# Tuning a minibinder against a ribosomal protein acetyltransferase

The starting design is an 81-residue minibinder that lays two helices against its target, [ribosomal protein bS18]-alanine N-acetyltransferase from the Terrabacteria group. All structures and binding outcomes here are computed, not measured.

Target: MIRTGQKTDISALMKIEQELFSSPWPQSEFLYELNENPFSTVYIYEEDDVIAGFADLWITYEQAQIANIGVAKKYQGLGYGNALLRYCVNQGIKNECENLTLEVRVSNDRAIQVYEKNGFITVNKRKKYYEDGEDAYLMVKPLGGLEYDNDTGA

Starting design: HLTPKQIRFLILYSAPDIFRDVVRKGNSATRKKLPNVMKDFLKKLKEGVDPEKAFKEFKEGILKVAKENPDLDEEEVKKLL

Predicted structure:
């Protein structure tokens, strides 16, 4: 079941974040996103009173962006990441966004495949995006309402 | 060359990216001021202001916050713009 995150979830969010990432978000970042960032909504996947994963979705007018997404290692491979991703897509559509973007490590073939299966397309590479110097792919999913600029004399 | 839609996308992608990077450099006082700069930018886009003009004014607004708040290094903020 997916719900909106609250301050009382921060300890669980930090545990997942520290488990998954080499440069984990500090507590102050989660506090900012939950309480002070008006463009952010943190979504929680909760199963049997256990927080299995989260996604932080930004909506800035017609643009949606996944700022962070993670599933606890114990719960990986069970569809929770896909459910969070689809939930973010649906929120972007509900808010009439033109697209949903994310960054992913160029070495993360598994995540790239998941995103590609969900209609994300790599459109750019951001050099040395991550703290350890790894590049990121910028991936974009069109959310319907993108117009093609191809009516030139056809 | 870039179409008007491609330019609008780049601007709408770039502004949140700048916002995030500047927020991460600021303290709690600065972080409370930055959303208003972004809200003004998004309002201008909603009202049909030219995206390049709105983006220029967004960057000026970010720089004004940096000038008024000593916890932000104005030269570092300029590099993000």
């Amino acid at each position: 079941m997916i719900r909106t995150g609250q301050k009382t979830d921060i300890s669980a969010l930090m545990k997942i974040e520290q488990e998954l990432f080499s440069s984990p978000w500090p507590q102050s970042e989660f506090l900012y996103e939950l309480n002070e960032n008006p463009f952010s909504t943190v979504y929680i996947y909760e199963e049997d009173d256990v927080i299995a994963g989260f996604a932080d979705l930004w909506i800035t007018y017609e643009q949606a962006q996944i700022a962070n997404i993670g599933v606890a290692k114990k719960y990986q491979g069970l569809g929770y990441g896909n459910a969070l991703l689809r939930y973010c897509v649906n929120q972007g559509i509900k808010n009439e966004c033109e697209n949903l973007t994310l960054e992913v490590r160029v070495s993360n073939d598994r995540a790239i495949q998941v995103y590609e299966k969900n209609g994300f397309i790599t459109v750019n590479k951001r050099k040395k995006y991550y703290e350890d110097g790894e590049d990121a792919y910028l991936m974009v999913k069109p959310l319907g309402g993108l117009e093609y600029d191809n009516d030139t004399g056809a | 060359h870039l179409t008007p839609k491609q330019i609008r996308f780049l601007i709408l992608y770039s502004a949140p990216d700048i916002f995030r990077d500047v927020v991460r450099k600021g303290n709690s006082a600065t972080r409370k001021k930055l959303p208003n700069v972004m809200k003004d930018f998004l309002k201008k886009l909603k009202e049909g202001v030219d995206p390049e003009k709105a983006f220029k004014e967004f960057k000026e607004g970010i720089l004004k916050v940096a000038k008024e708040n000593p916890d932000l290094d104005e030269e570092e903020v300029k590099k993000l713009l």

On binder helix 1, R8, D17 and R24 form salt bridges with target E62, R126 and E29, respectively, while P16, F19 and R20 gather around target W58. Helix 2 rests against target Y32, P38, F39 and Y61. Each candidate is built from, and compared with, the current lead, initially this design.

## L12H

Does L12H compromise predicted recognition of the target?

Result: Yes, severely. Binder L12 rests against target E62. Histidine touches target T60 through Q63 and hydrogen-bonds to the T60 backbone, but binder R8 and F9 lose some packing. The polar ring may gain contacts at its neighbours' expense.

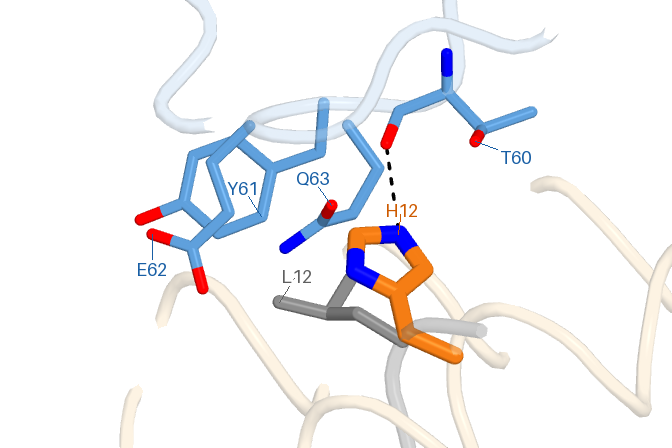
L12H beside target T60, Y61, E62 and Q63, with the old side chain gray, the new one orange and target residues blue. Here and below, any dashes link polar atoms that lie close in one sampled model; some don't hold up in repeat predictions, and the text doesn't count them.

## K46V

Is K46V predicted to let the binder engage the target more strongly?

Result: No, far less strongly. Binder K46 lies against target Y61, which a short, branched valine may not reach. The candidate cannot be placed reliably, so this explanation is tentative.

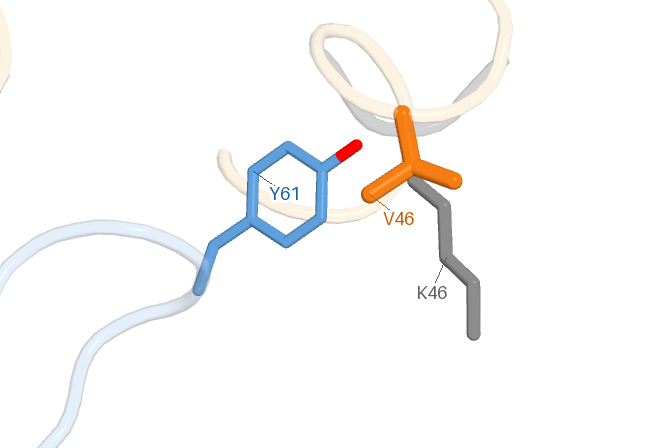
K46V overlaid on the current lead's pose, near target Y61.

## F19Y+V23L

Does F19Y+V23L weaken or strengthen the modelled association?

Result: It weakens it greatly. Binder Y19 keeps target F39 but trades packing against W58 for a hydrogen bond to Y32. Binder L23, like valine, touches target Y32, while binder R31 loses its backbone hydrogen bond there. Either larger side chain could be crowding this patch.

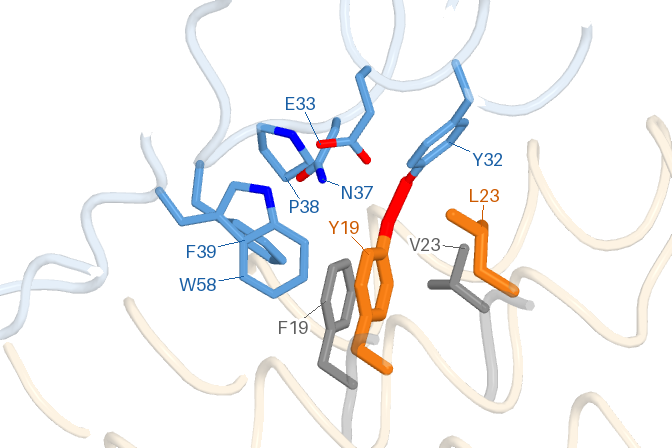
F19Y+V23L near target Y32, F39 and W58.

## F19L

Does F19L improve predicted affinity?

Result: No, it drops. Leucine keeps target F39 but loses W58, and binder K39 and L42 slip off F39. Phenylalanine's broad ring seems better suited to spanning these aromatic residues.

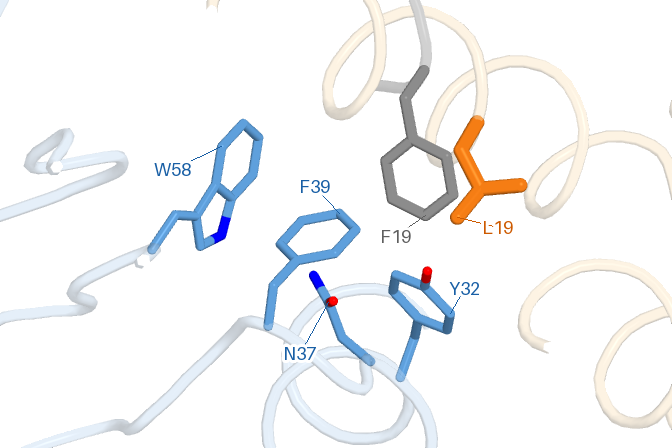
F19L near target Y32, F39 and W58.

## R8L+R24K

Does R8L+R24K leave computed binding better or worse than the current lead's?

Result: Far worse. The binder's arginines pair with target E62 and E29. Leucine removes a charge and lysine shortens the reach, but no dependable structure emerges to show which matters.

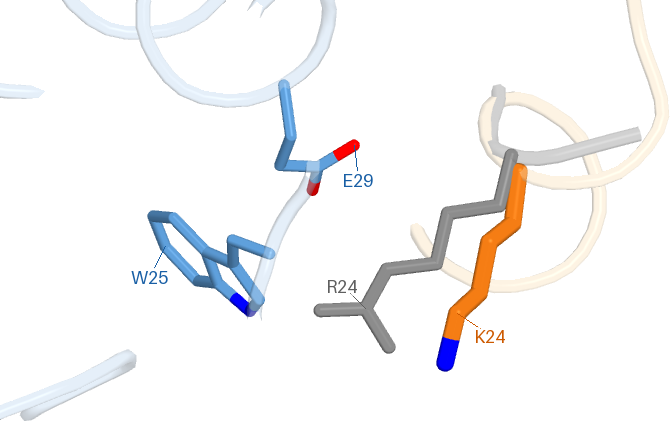
R24K overlaid on the current lead's pose, near target W25 and E29.

## L12V+R24Y

Does L12V+R24Y compromise modelled recognition?

Result: Yes, badly. Valine shortens the side chain facing target E62, and tyrosine cannot form a salt bridge with target E29. Either could hurt, though the new contacts are uncertain.

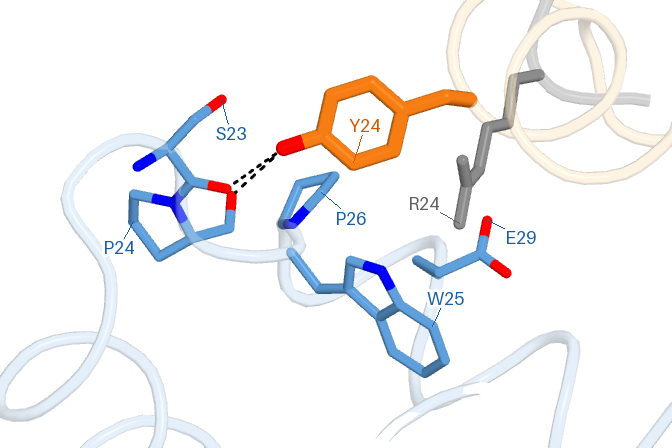
R24Y near target W25, P26 and E29.

## F9I+L42R

Is F9I+L42R expected to make the binder engage more strongly?

Result: No, much less strongly. Binder F9 covers target N99 and T101, and binder L42 meets target F39 and T60. Removing the ring or introducing a charge may spoil this packing, but the candidate's placement is unreliable.

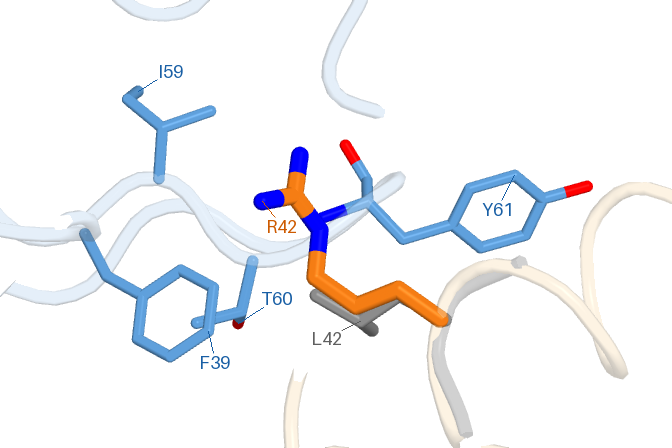
L42R near target F39, T60 and Y61.

## R31K+L42F

Does R31K+L42F weaken or strengthen the predicted association?

Result: It weakens it sharply. Binder K31 still touches target Y32 but lacks the backbone hydrogen bond. Binder F42 keeps target F39 and T60 and adds Y61. The missing bond or the extra bulk may be responsible.

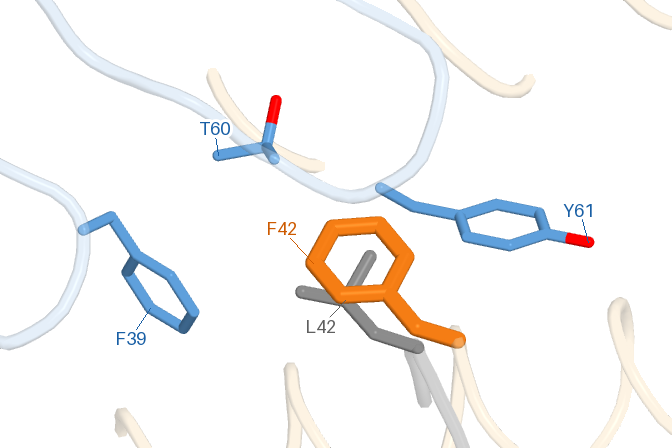
L42F near target F39, T60 and Y61.

## F9S

Does F9S improve computed affinity?

Result: No, it falls steeply. Serine gives up packing against target N99 and T101 and only grazes Q63 and E98. It is probably too small to cover this strand surface.

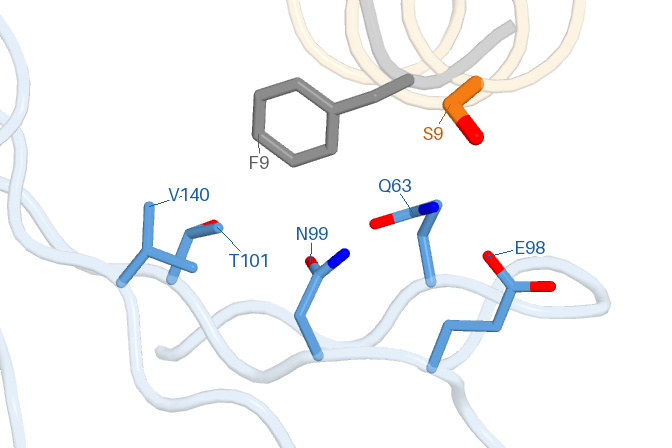
F9S near target Q63, E98, N99 and T101.

## Y13L+R24Y

Is predicted binding better or worse with Y13L+R24Y?

Result: Much worse. Leucine cannot reproduce binder Y13's hydrogen bonds to target E103 and R126, and R24Y again removes the charge facing target E29. With no trustworthy structure and both mutations present, the cause stays open.

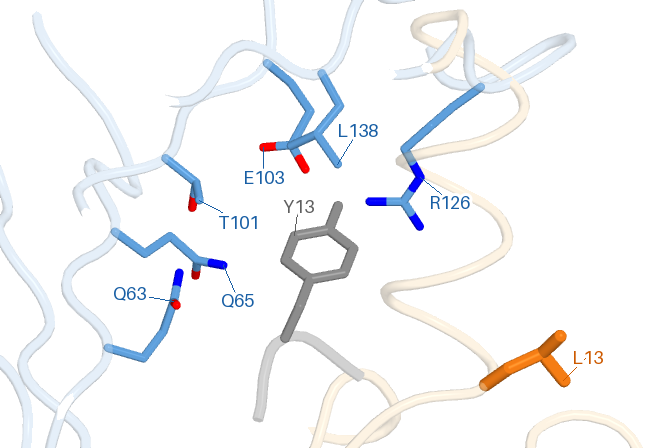
Y13L overlaid on the current lead's pose, near target E103, R126 and L138.

## R31Q

Does R31Q compromise predicted recognition?

Result: Yes, greatly. Binder R31 holds target Y32, whereas glutamine finds no lasting partner. Binder D17, F19 and P35 also lose contacts, suggesting that the arginine helps seat both helices.

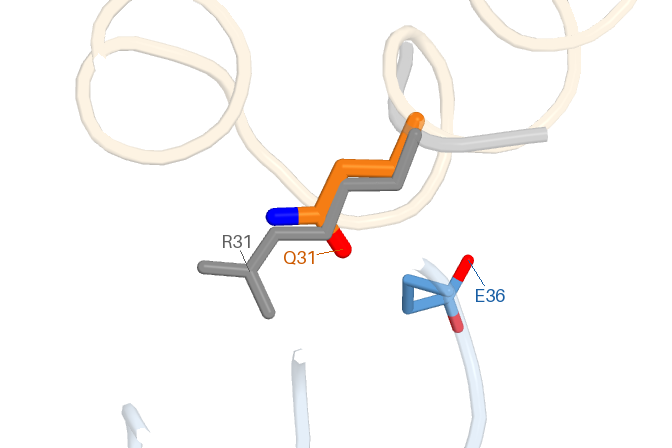
R31Q near target E36, with the earlier binder overlaid on the new pose.

## F9Q

Is F9Q predicted to make the binder engage more strongly?

Result: No, far less strongly. Glutamine loses target T101 and merely brushes E98 and N99, while binder R8 and L12 lose packing against target E62. A longer polar side chain apparently cannot replace the ring either.

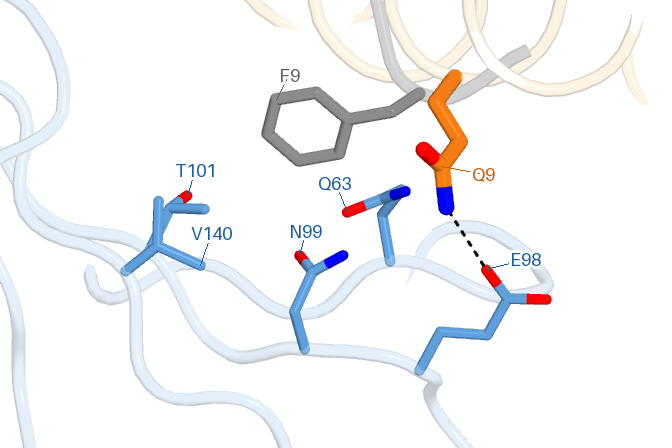
F9Q near target E98, N99 and T101.

## Y13K

Does Y13K weaken or strengthen the computed association?

Result: It strengthens it. Lysine exchanges tyrosine's hydrogen bonds to target E103 and R126 for a salt bridge with E103 and a hydrogen bond to Q65, while still touching L138. Binder F9 also reaches target V140. These gains seem to outweigh the like charge of nearby target R126. This candidate becomes the current lead.

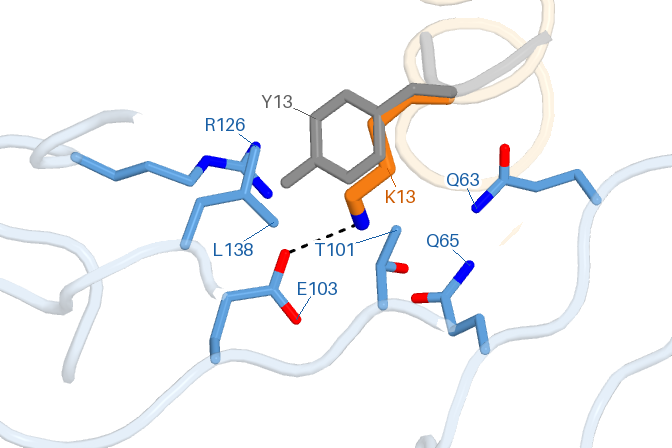
Y13K near target Q65, E103, R126 and L138.

## F19I+K46R

Does F19I+K46R improve predicted affinity?

Result: No, it drops sharply. Binder R46 preserves the contact with target Y61, but binder I19 leaves target F39 and W58 and only skims Y32. Given F19L's outcome, losing the ring is the likelier cause, though this candidate does not isolate it.

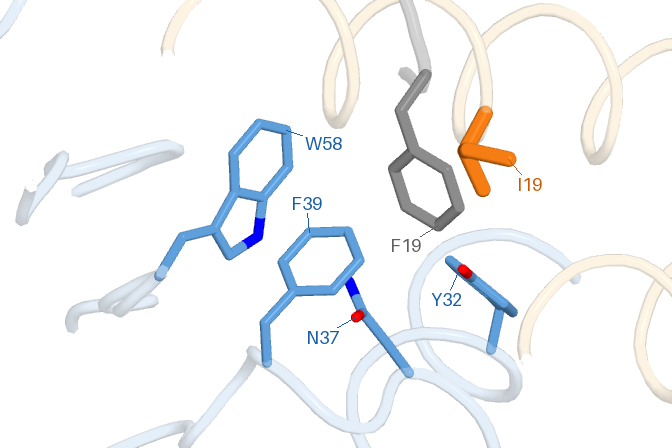
F19I near target Y32, F39 and W58.

## P16T+D21E

Does P16T+D21E leave modelled binding better or worse than the current lead's?

Result: Better. Binder T16 keeps proline's packing against target W58 and T60 and adds a hydrogen bond to Q65, although binder R20 loses its bonds to target Q65 and Y129. Binder position 21 has no stable target contact before or after. Threonine's hydroxyl may help, as may glutamate's greater preference for helices, so neither earns sole credit. Both mutations join Y13K in the current lead.

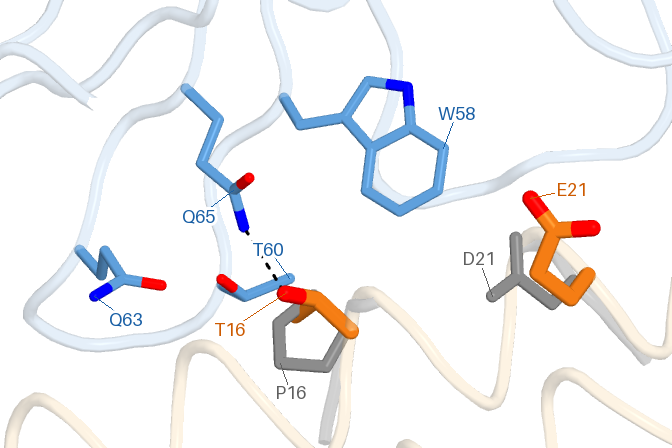
P16T+D21E with target W58, T60, Q63 and Q65.

## R8K+L42A

Does R8K+L42A compromise computed recognition?

Result: Yes, it does. Binder K8 retains the salt bridge with target E62 but not the packing. Binder A42 loses target F39 and T60 and scarcely reaches Y61. Reduced packing at either site could explain the decline.

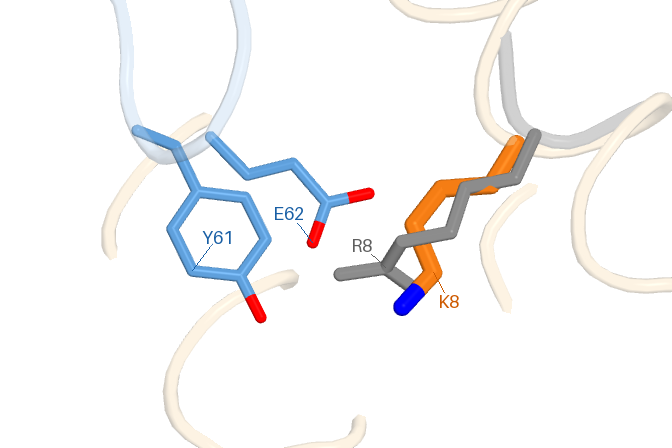
R8K near target Y61 and E62.

## P35Y

Is P35Y expected to let the binder engage more strongly?

Result: No, much less strongly. Tyrosine keeps proline's contact with target P38 and adds Y32, E36 and N37. However, binder F9, K13 and T16 lose contacts with target L138, Q65 and T60, respectively. The bulky ring on helix 2 may be shifting helix 1.

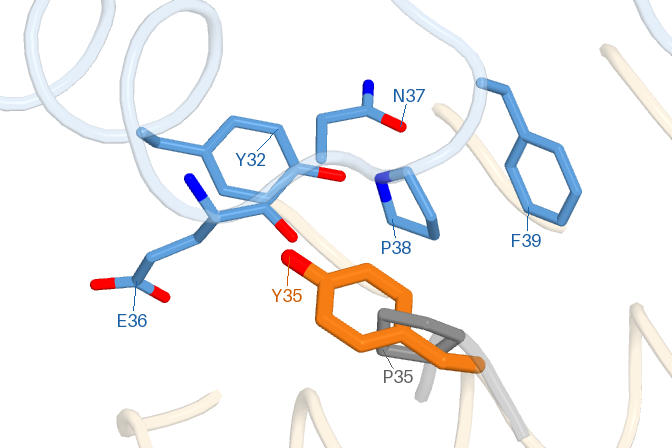
P35Y near target Y32, E36, N37 and P38.

## Y13K+P16T+D21E

The best design overall carries Y13K+P16T+D21E. It is predicted to bind far better than the starting design, and its interface is modelled with confidence.

Final design: HLTPKQIRFLILKSATDIFREVVRKGNSATRKKLPNVMKDFLKKLKEGVDPEKAFKEFKEGILKVAKENPDLDEEEVKKLL

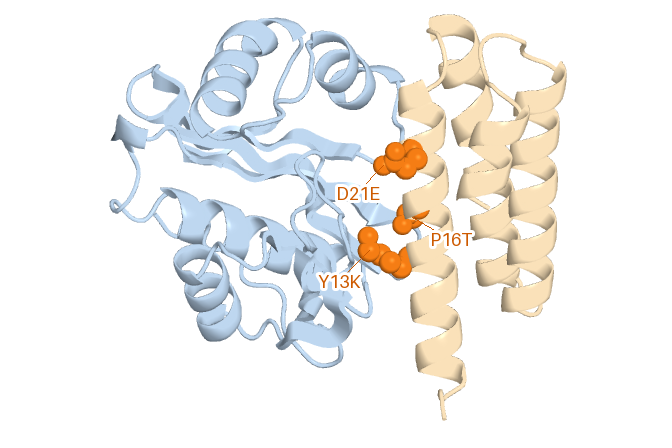
The final complex, with the target pale blue, the binder pale orange and the Y13K+P16T+D21E side chains as orange spheres.

## What this target wants from a binder

On binder helix 1, the predictions favor phenylalanine at 9, over target N99 and T101, and at 19, against target F39 and W58. They favor lysine at 13 to pair with target E103, and threonine at 16, tested only with D21E, to hydrogen-bond to target Q65. Arginines at binder 8 and 24 appear to suit target E62 and E29, although they were changed only in combinations.

On helix 2, the predictions favor keeping binder R31 against target Y32, compact P35 against target P38, medium-sized hydrophobic L42 against target F39 and T60, and long K46 against target Y61.

They argue against replacing either of those phenylalanines, removing the interface's positive charges, or putting histidine at binder 12 or tyrosine at 35. Extra contacts at one position can come with worse predicted binding when established contacts elsewhere are lost.